The target is the Spo0A C-terminal domain-containing sporulation initiation protein from Eubacteriales.

Target sequence: MKIYSEDAYHLLHRLGATANYTGFSYLVRALQLCAEEPERLLLVTKWLYPDVAKQYGTNWKAVERNIRTVGRVIWNSNRPLLEDLARRELSQKPCTAQLLAILHASLLPSGSSTDEE

Starting minibinder sequence: SKEELEEIERILFVLPQDLAGLIEEADKEGDSEKQERLKRIYRIVFKAYIEVKRARKRVEEEEEQ

Predicted starting complex, target first:
């Protein structure tokens, strides 16, 4: 779980998403789970969203829908920062898997200084 | 060189984003073989990104002495 929760929280606020969106909490939790096990990012409908849904007493489709709404808020509120995080221009709003990939990569610590010998 | 590592790092940073989208599309289409191939590629690319990022950082640290 690590310290990434605070970074994810602050990053989403800079992107224009706020905690009053249900998908904000789902997205923060999804990013935490991806930090613990990155393979979840490859299994969004079969593993990631179901795990989030279990923790919030809902279903995976509701998780996906609410995250997609946050993605639209981010796109409309601070597209330039989202493109900065993606390190490229984005011709269209990213889907939820792309959004998660952009945010996950942006939240990885420069702690690759932790090594690999 | 450092510049070459930086360019490779950028390419490897961007590719997983597109792959994530393609994987989601394959899942929605029910194309399990395509989805599994794309997942394997994603893992290779992401690992390469991490390795190149580490190599670039080592070069930068040596230059900052």
């Amino acid at each position: 779980m690590k310290i990434y929760s605070e970074d994810a929280y602050h990053l989403l606020h800079r992107l224009g998403a706020t905690a009053n969106y249900t998908g904000f909490s789902y997205l923060v939790r999804a990013l935490q789970l991806c930090a613990e096990e990155p393979e979840r990012l490859l299994l969004v409908t079969k593993w990631l969203y179901p795990d989030v849904a279990k923790q919030y007493g809902t279903n995976w489709k509701a998780v996906e829908r609410n995250i997609r709404t946050v993605g639209r808020v981010i796109w409309n509120s601070n597209r330039p920062l989202l493109e900065d995080l993606a390190r490229r221009e984005l011709s269209q709003k990213p889907c939820t898997a792309q959004l998660l990939a952009i945010l996950h990569a942006s939240l990885l610590p420069s702690g690759s200084s932790t090594d690999e010998e | 060189s450092k510049e070459e590592l930086e360019e490779i790092e950028r390419i490897l940073f961007v590719l997983p984003q597109d792959l994530a989208g393609l994987i989601e599309e394959a899942d929605k289409e029910g194309d399990s073989e395509k989805q599994e191939r794309l997942k394997r590629i994603y893992r290779i690319v992401f690992k390469a990104y991490i390795e190149v990022k580490r190599a670039r950082k080592r070069v930068e640290e040596e230059e900052e002495q």

All structures and effects of edits described here are inferred from computational predictions, not measured.

Gln17, in the binder's first helix, rests against target Ala86 and Ile102 and hydrogen-bonds to Arg88 and the Ala86 backbone. What is serine in place of Gln17 likely to do to binding?

Prediction: Likely diminish it greatly. The candidate cannot be placed reliably on the target and is dropped. Serine is probably too short to supply glutamine's contacts.

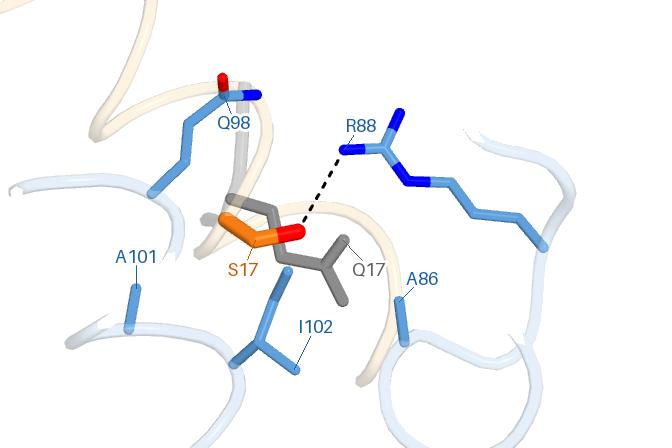
Serine (orange) in place of Gln17 (gray), with target residues including Ala86, Arg88 and Ile102 in blue. Here and below, any dashes link polar atoms that lie close in one sampled model; the discussion ignores those that don't recur across predictions.

Arg54, in the binder's second helix, hydrogen-bonds to the backbone of target Ser112. Is predicted binding worse or better with isoleucine in place of Arg54?

Prediction: Neither; about unchanged. Isoleucine finds no lasting contact, suggesting that the bond contributes little. The starting design remains the current lead.

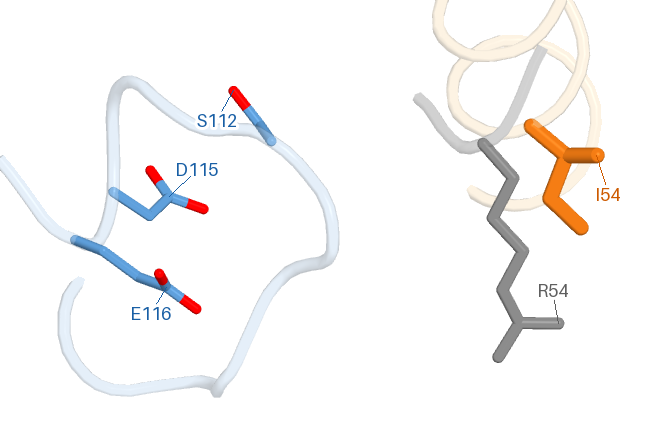
Isoleucine in place of Arg54, with target Ser112, Asp115 and Glu116.

In the first helix, Arg10 grazes target Arg87, and Ile23 grazes target Leu42. How are histidine in place of Arg10 and aspartate in place of Ile23 together expected to change binding?

Prediction: They erode it, and neither is kept. His10 bonds to the target's Arg87 backbone and Asp23 meets its Leu42, but binder Lys39 and Arg43 leave that leucine, and binder Glu9 loses its salt bridge to Arg87. A charge against leucine may be costly, though neither edit is tested alone.

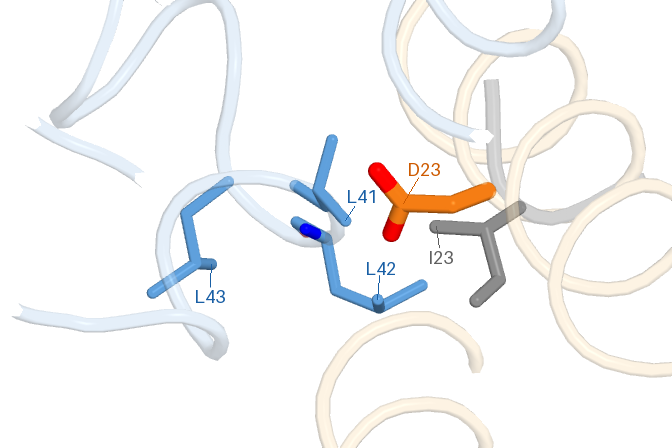
Aspartate in place of Ile23, with target Leu41, Leu42 and Leu43.

Lys53, in the second helix, brushes target Leu108, Pro109 and Ser110. What does proline in place of Lys53 do to the modelled interaction?

Prediction: It loosens it, so lysine stays. Proline makes no stable contact, and binder Glu9 loses its bridge to target Arg87. Lacking a backbone amide hydrogen, proline probably distorts the helix.

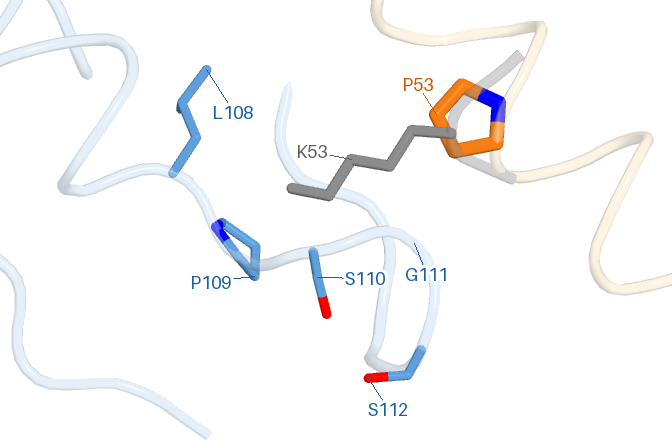
Proline in place of Lys53, with target Leu108 through Ser112.

Arg43, in the second helix, lies against target Glu39 and Leu42, forming a salt bridge with the glutamate. Is lysine in place of Arg43 predicted to be neutral for binding?

Prediction: Yes, essentially neutral. Lysine makes the same contacts, so either positive side chain seems to serve. The current lead retains arginine.

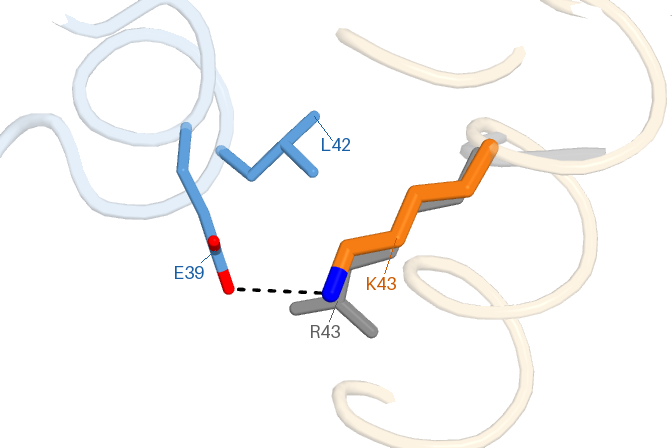
Lysine in place of Arg43, with target Glu39 and Leu42.

Glu51, in the second helix, has no consistent partner on the target. Is lysine in place of Glu51 expected to give a better, worse or equivalent binder?

Prediction: A worse binder, so glutamate stays. Lysine forms a salt bridge with target Glu117, while binder Glu24 loses its hydrogen bond to target Thr96. A bridge to the presumably mobile end of the target chain may be worth little.

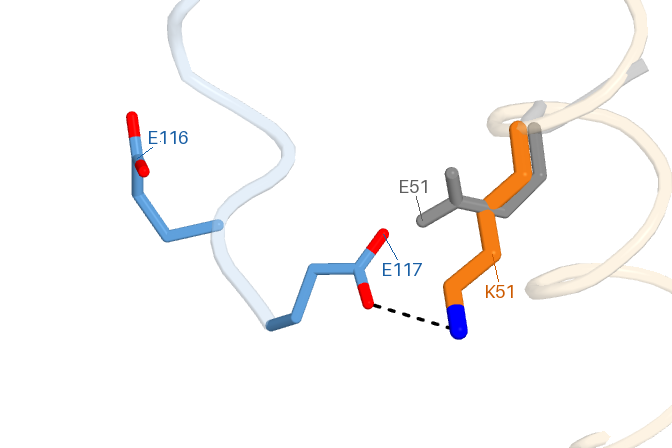
Lysine in place of Glu51, with target Glu116 and Glu117.

In the first helix, Val14 leans on target Arg88, while Glu24 touches target Ala97, bonds to Thr96 and sits near the like-charged Glu64. What are isoleucine in place of Val14 and asparagine in place of Glu24 likely to do to binding?

Prediction: Likely enhance it, and this candidate becomes the current lead. Ile14 stays against target Arg88. Asn24 hydrogen-bonds to the backbone of target Leu41 and Val44 and nestles against Val44 and Ala97. Among other shifts, binder Asp18 gains a bond to target Gln98, and binder Ile23 settles onto target Leu42. Trading repulsion for backbone bonds plausibly helps, but the credit cannot be divided between the edits.

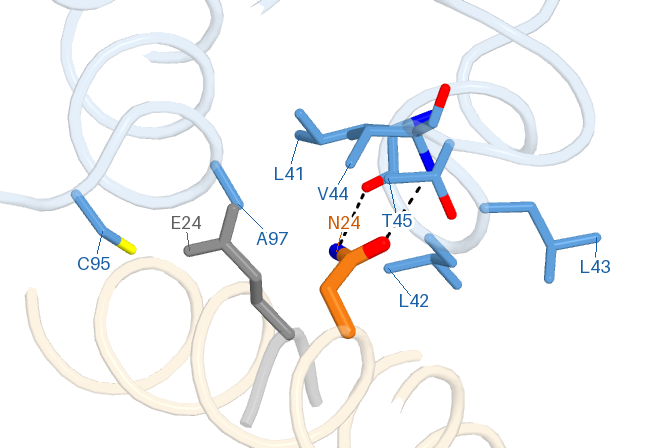
Asparagine in place of Glu24, with target residues including Leu41, Val44 and Ala97.

Phe46, in the second helix, sits against target Leu108. Is predicted binding worse or better with tyrosine in place of Phe46?

Prediction: Neither; about unchanged, and the edit is not adopted. The more polar ring only skims Leu108, while binder Asp27 gains a hydrogen bond to target Thr45, perhaps compensating.

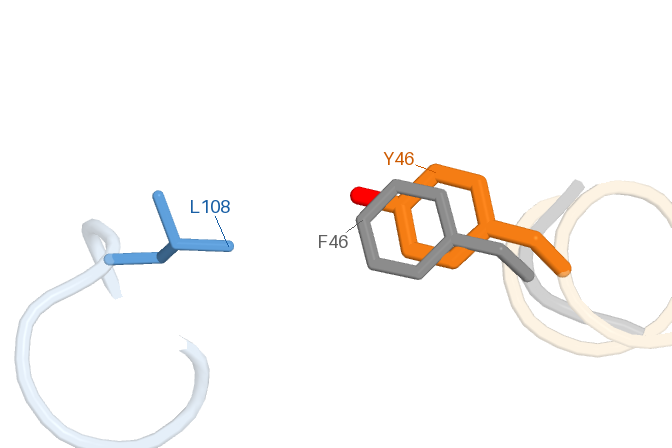
Tyrosine in place of Phe46, with target Leu108.

The binder's Tyr42, in the second helix, presses on the target's Leu42. How is phenylalanine in place of Tyr42 expected to change binding?

Prediction: It erodes binding, so tyrosine stays. Phenylalanine still meets the leucine, and binder Asp27 gains a bond to target Thr45. The hydroxyl seems useful, but the contacts do not show why.

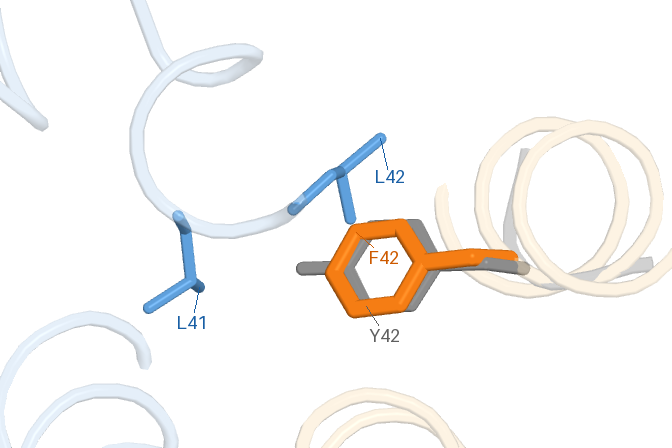
Phenylalanine in place of Tyr42, with target Leu41 and Leu42.

Phe13, in the first helix, covers target Ala86, Arg87 and Ala105. What does methionine in place of Phe13 do to the modelled interaction?

Prediction: It loosens it, and the edit is dropped. Methionine reaches Arg87 and Ala105 but misses Ala86. Although binder Arg10 and Ile14 gain contact with target Arg87, a flexible chain probably fills this patch less well than a broad ring.

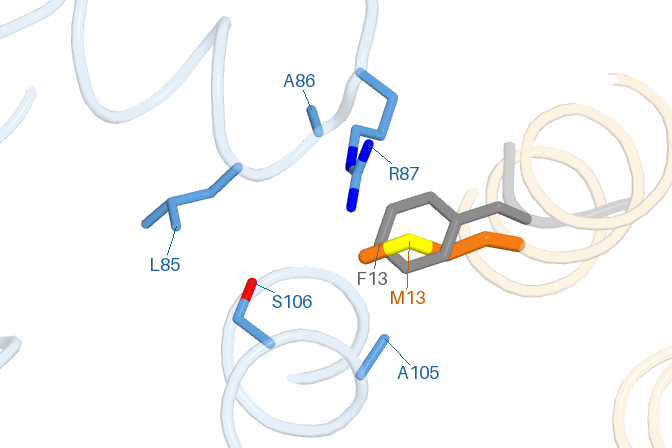
Methionine in place of Phe13, with target residues including Ala86, Arg87 and Ala105.

Lys39, in the second helix, lies across target Leu42 and Leu43. Is alanine in place of Lys39 predicted to be neutral for binding?

Prediction: No, it is beneficial, and it joins the current lead. Alanine hardly reaches Leu42, but binder Gln35 now bonds to that leucine's backbone, and binder Asp27 to target Thr45. Removing a long, charged side chain may let its neighbours fit better.

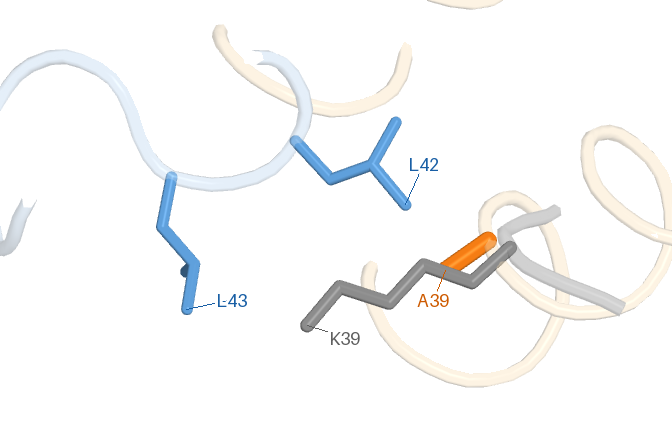
Alanine in place of Lys39, with target Leu42 and Leu43.

In the current lead, second-helix Lys57 touches target Gly111 and bonds to its backbone. Is glutamate in place of Lys57 expected to give a better, worse or equivalent binder?

Prediction: A better binder, and the edit is carried forward. Glutamate hydrogen-bonds to target Ser110 and the Gly111 backbone, while binder Arg43 gains packing against target Glu39. A carboxylate probably suits this loop's hydroxyl and amide donors.

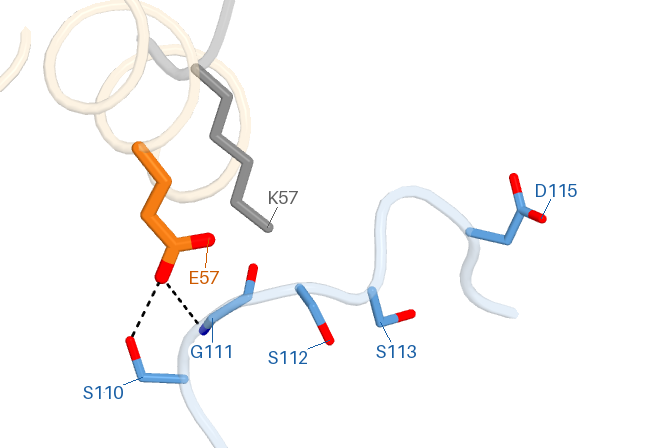
Glutamate in place of Lys57, with target residues including Ser110 and Gly111.

Ile23, in the first helix, now rests on target Leu42. What is threonine in place of Ile23 likely to do to binding?

Prediction: Likely diminish it, so isoleucine stays. Threonine still touches Leu42, but binder Lys28 loses its salt bridge to target Glu64. The leucine seems to prefer a nonpolar partner, consistent with the earlier aspartate candidate.

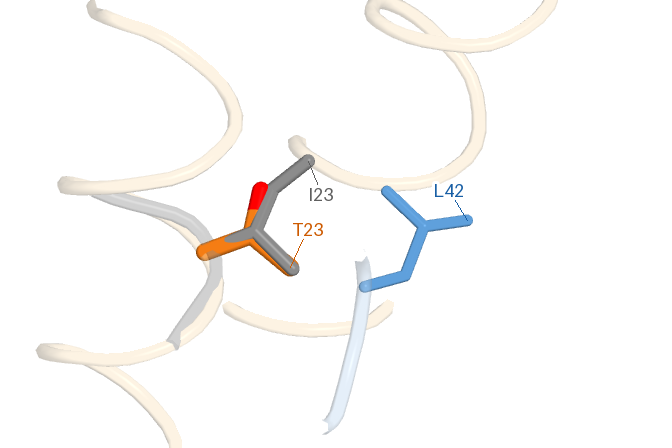
Threonine in place of Ile23, with target Leu42.

Pro16, in the first helix, makes only glancing contact with target Ala101. Is predicted binding worse or better with valine in place of Pro16?

Prediction: Worse, so proline stays. Valine has no persistent target contact, binder Asn24 loses its bonds to the target backbone, and binder Asp18 its bond to target Gln98. Proline may shape the helix in a way that positions these residues.

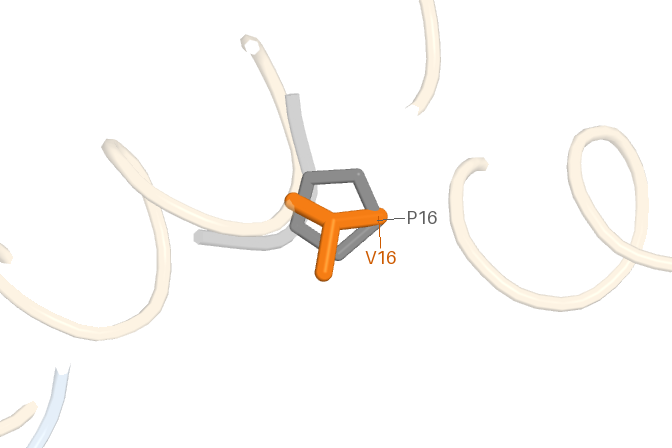
Valine in place of Pro16, with no target residue near enough to draw.

Second-helix Phe46 still contacts target Leu108 in the current lead, which now carries Ala39 and Glu57. How is tyrosine in place of Phe46 expected to change binding here?

Prediction: It erodes binding and is set aside. Tyrosine again only skims Leu108. Binder Lys53 gains contact with target Ser110, but Glu57 loses its bond to target Gly111. The earlier neutral candidate lacked Glu57, so the cost may depend on the surrounding sequence.

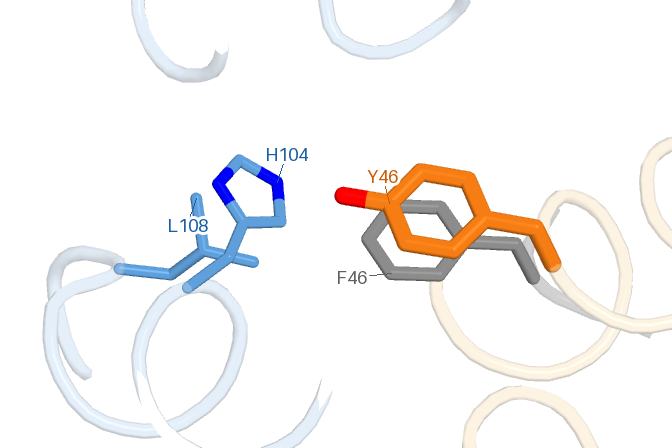
Tyrosine in place of Phe46, with target His104 and Leu108.

Asn24, in the first helix, bonds to the backbone of target Leu41 and Val44 and touches Val44 and Ala97. What does histidine in place of Asn24 do to the modelled interaction?

Prediction: It loosens it, so asparagine stays. Histidine keeps the packing but exchanges the backbone bonds for a bond to target Glu64. Binder Asp18 and Lys53 also lose hydrogen bonds. The ring probably cannot match the smaller amide's geometry.

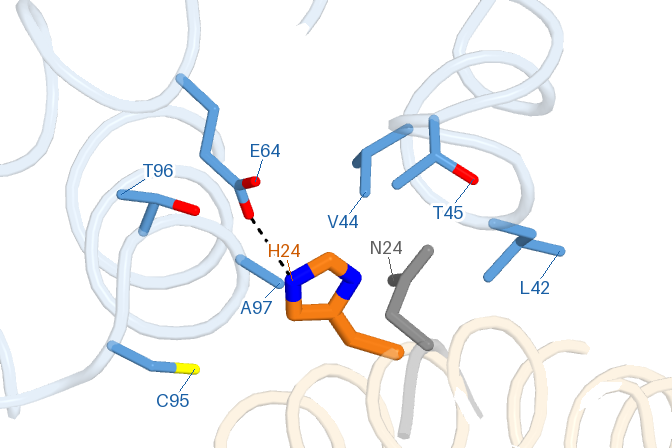
Histidine in place of Asn24, with target residues including Val44, Glu64 and Ala97.

First-helix Lys28 touches target Thr45 and forms a salt bridge with target Glu64, while second-helix Phe46 meets target Leu108. Are arginine in place of Lys28 and tyrosine in place of Phe46 expected to give a better, worse or equivalent binder?

Prediction: A worse binder, and neither edit is kept. Arginine preserves the bridge but leaves Thr45, tyrosine grazes Leu108, and binder Asp27 loses packing against target Lys46. Tyrosine alone already hurts this lead, so arginine's effect is uncertain.

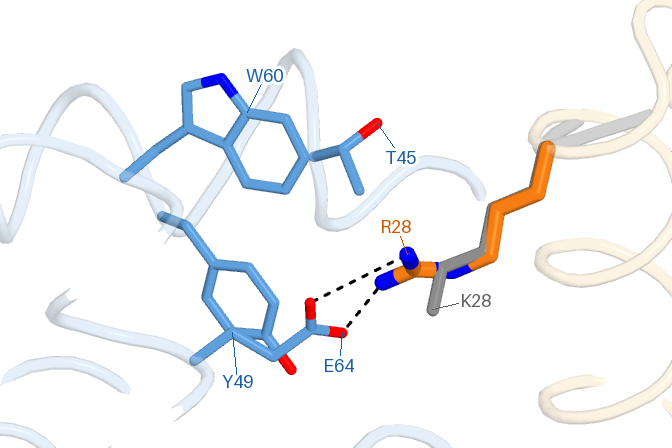
Arginine in place of Lys28, with target Thr45, Tyr49, Trp60 and Glu64.

The best design carries Ile14, Asn24, Ala39 and Glu57, and is predicted to bind far better than the start, with a confidently modelled interface.

Final sequence: SKEELEEIERILFILPQDLAGLINEADKEGDSEKQERLARIYRIVFKAYIEVKRARERVEEEEEQ

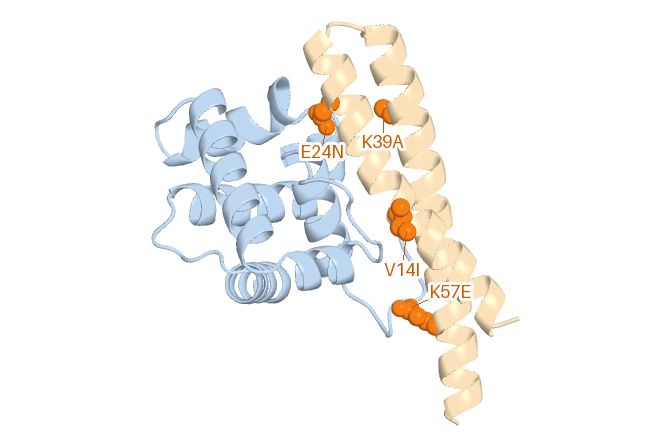
The final complex, with the target pale blue, the binder pale orange and side chains that differ from the start as orange spheres.

On the binder's first helix, the predictions favor an aromatic ring at 13 and a long amide at 17, facing the target's Ala86 to Arg88 stretch, where binder Glu9 and Asp18 supply salt bridges. They also favor proline at 16, a nonpolar side chain at 23 against target Leu42, and isoleucine at 14 together with a small, neutral amide at 24 that bonds to the target backbone.

On the second helix, they favor alanine over lysine at 39, tyrosine at 42, phenylalanine at 46 against target Leu108, and glutamate at 57 for target Ser110 and Gly111. Position 43 accepts arginine or lysine opposite target Glu39, and 54 tolerates isoleucine.

They argue against shortening binder Gln17, removing the ring at 13, or placing a polar group at 23, histidine at 24, lysine at 51 or proline at 53. A new hydrogen bond or salt bridge alone does not ensure better predicted binding, especially when existing ones are lost.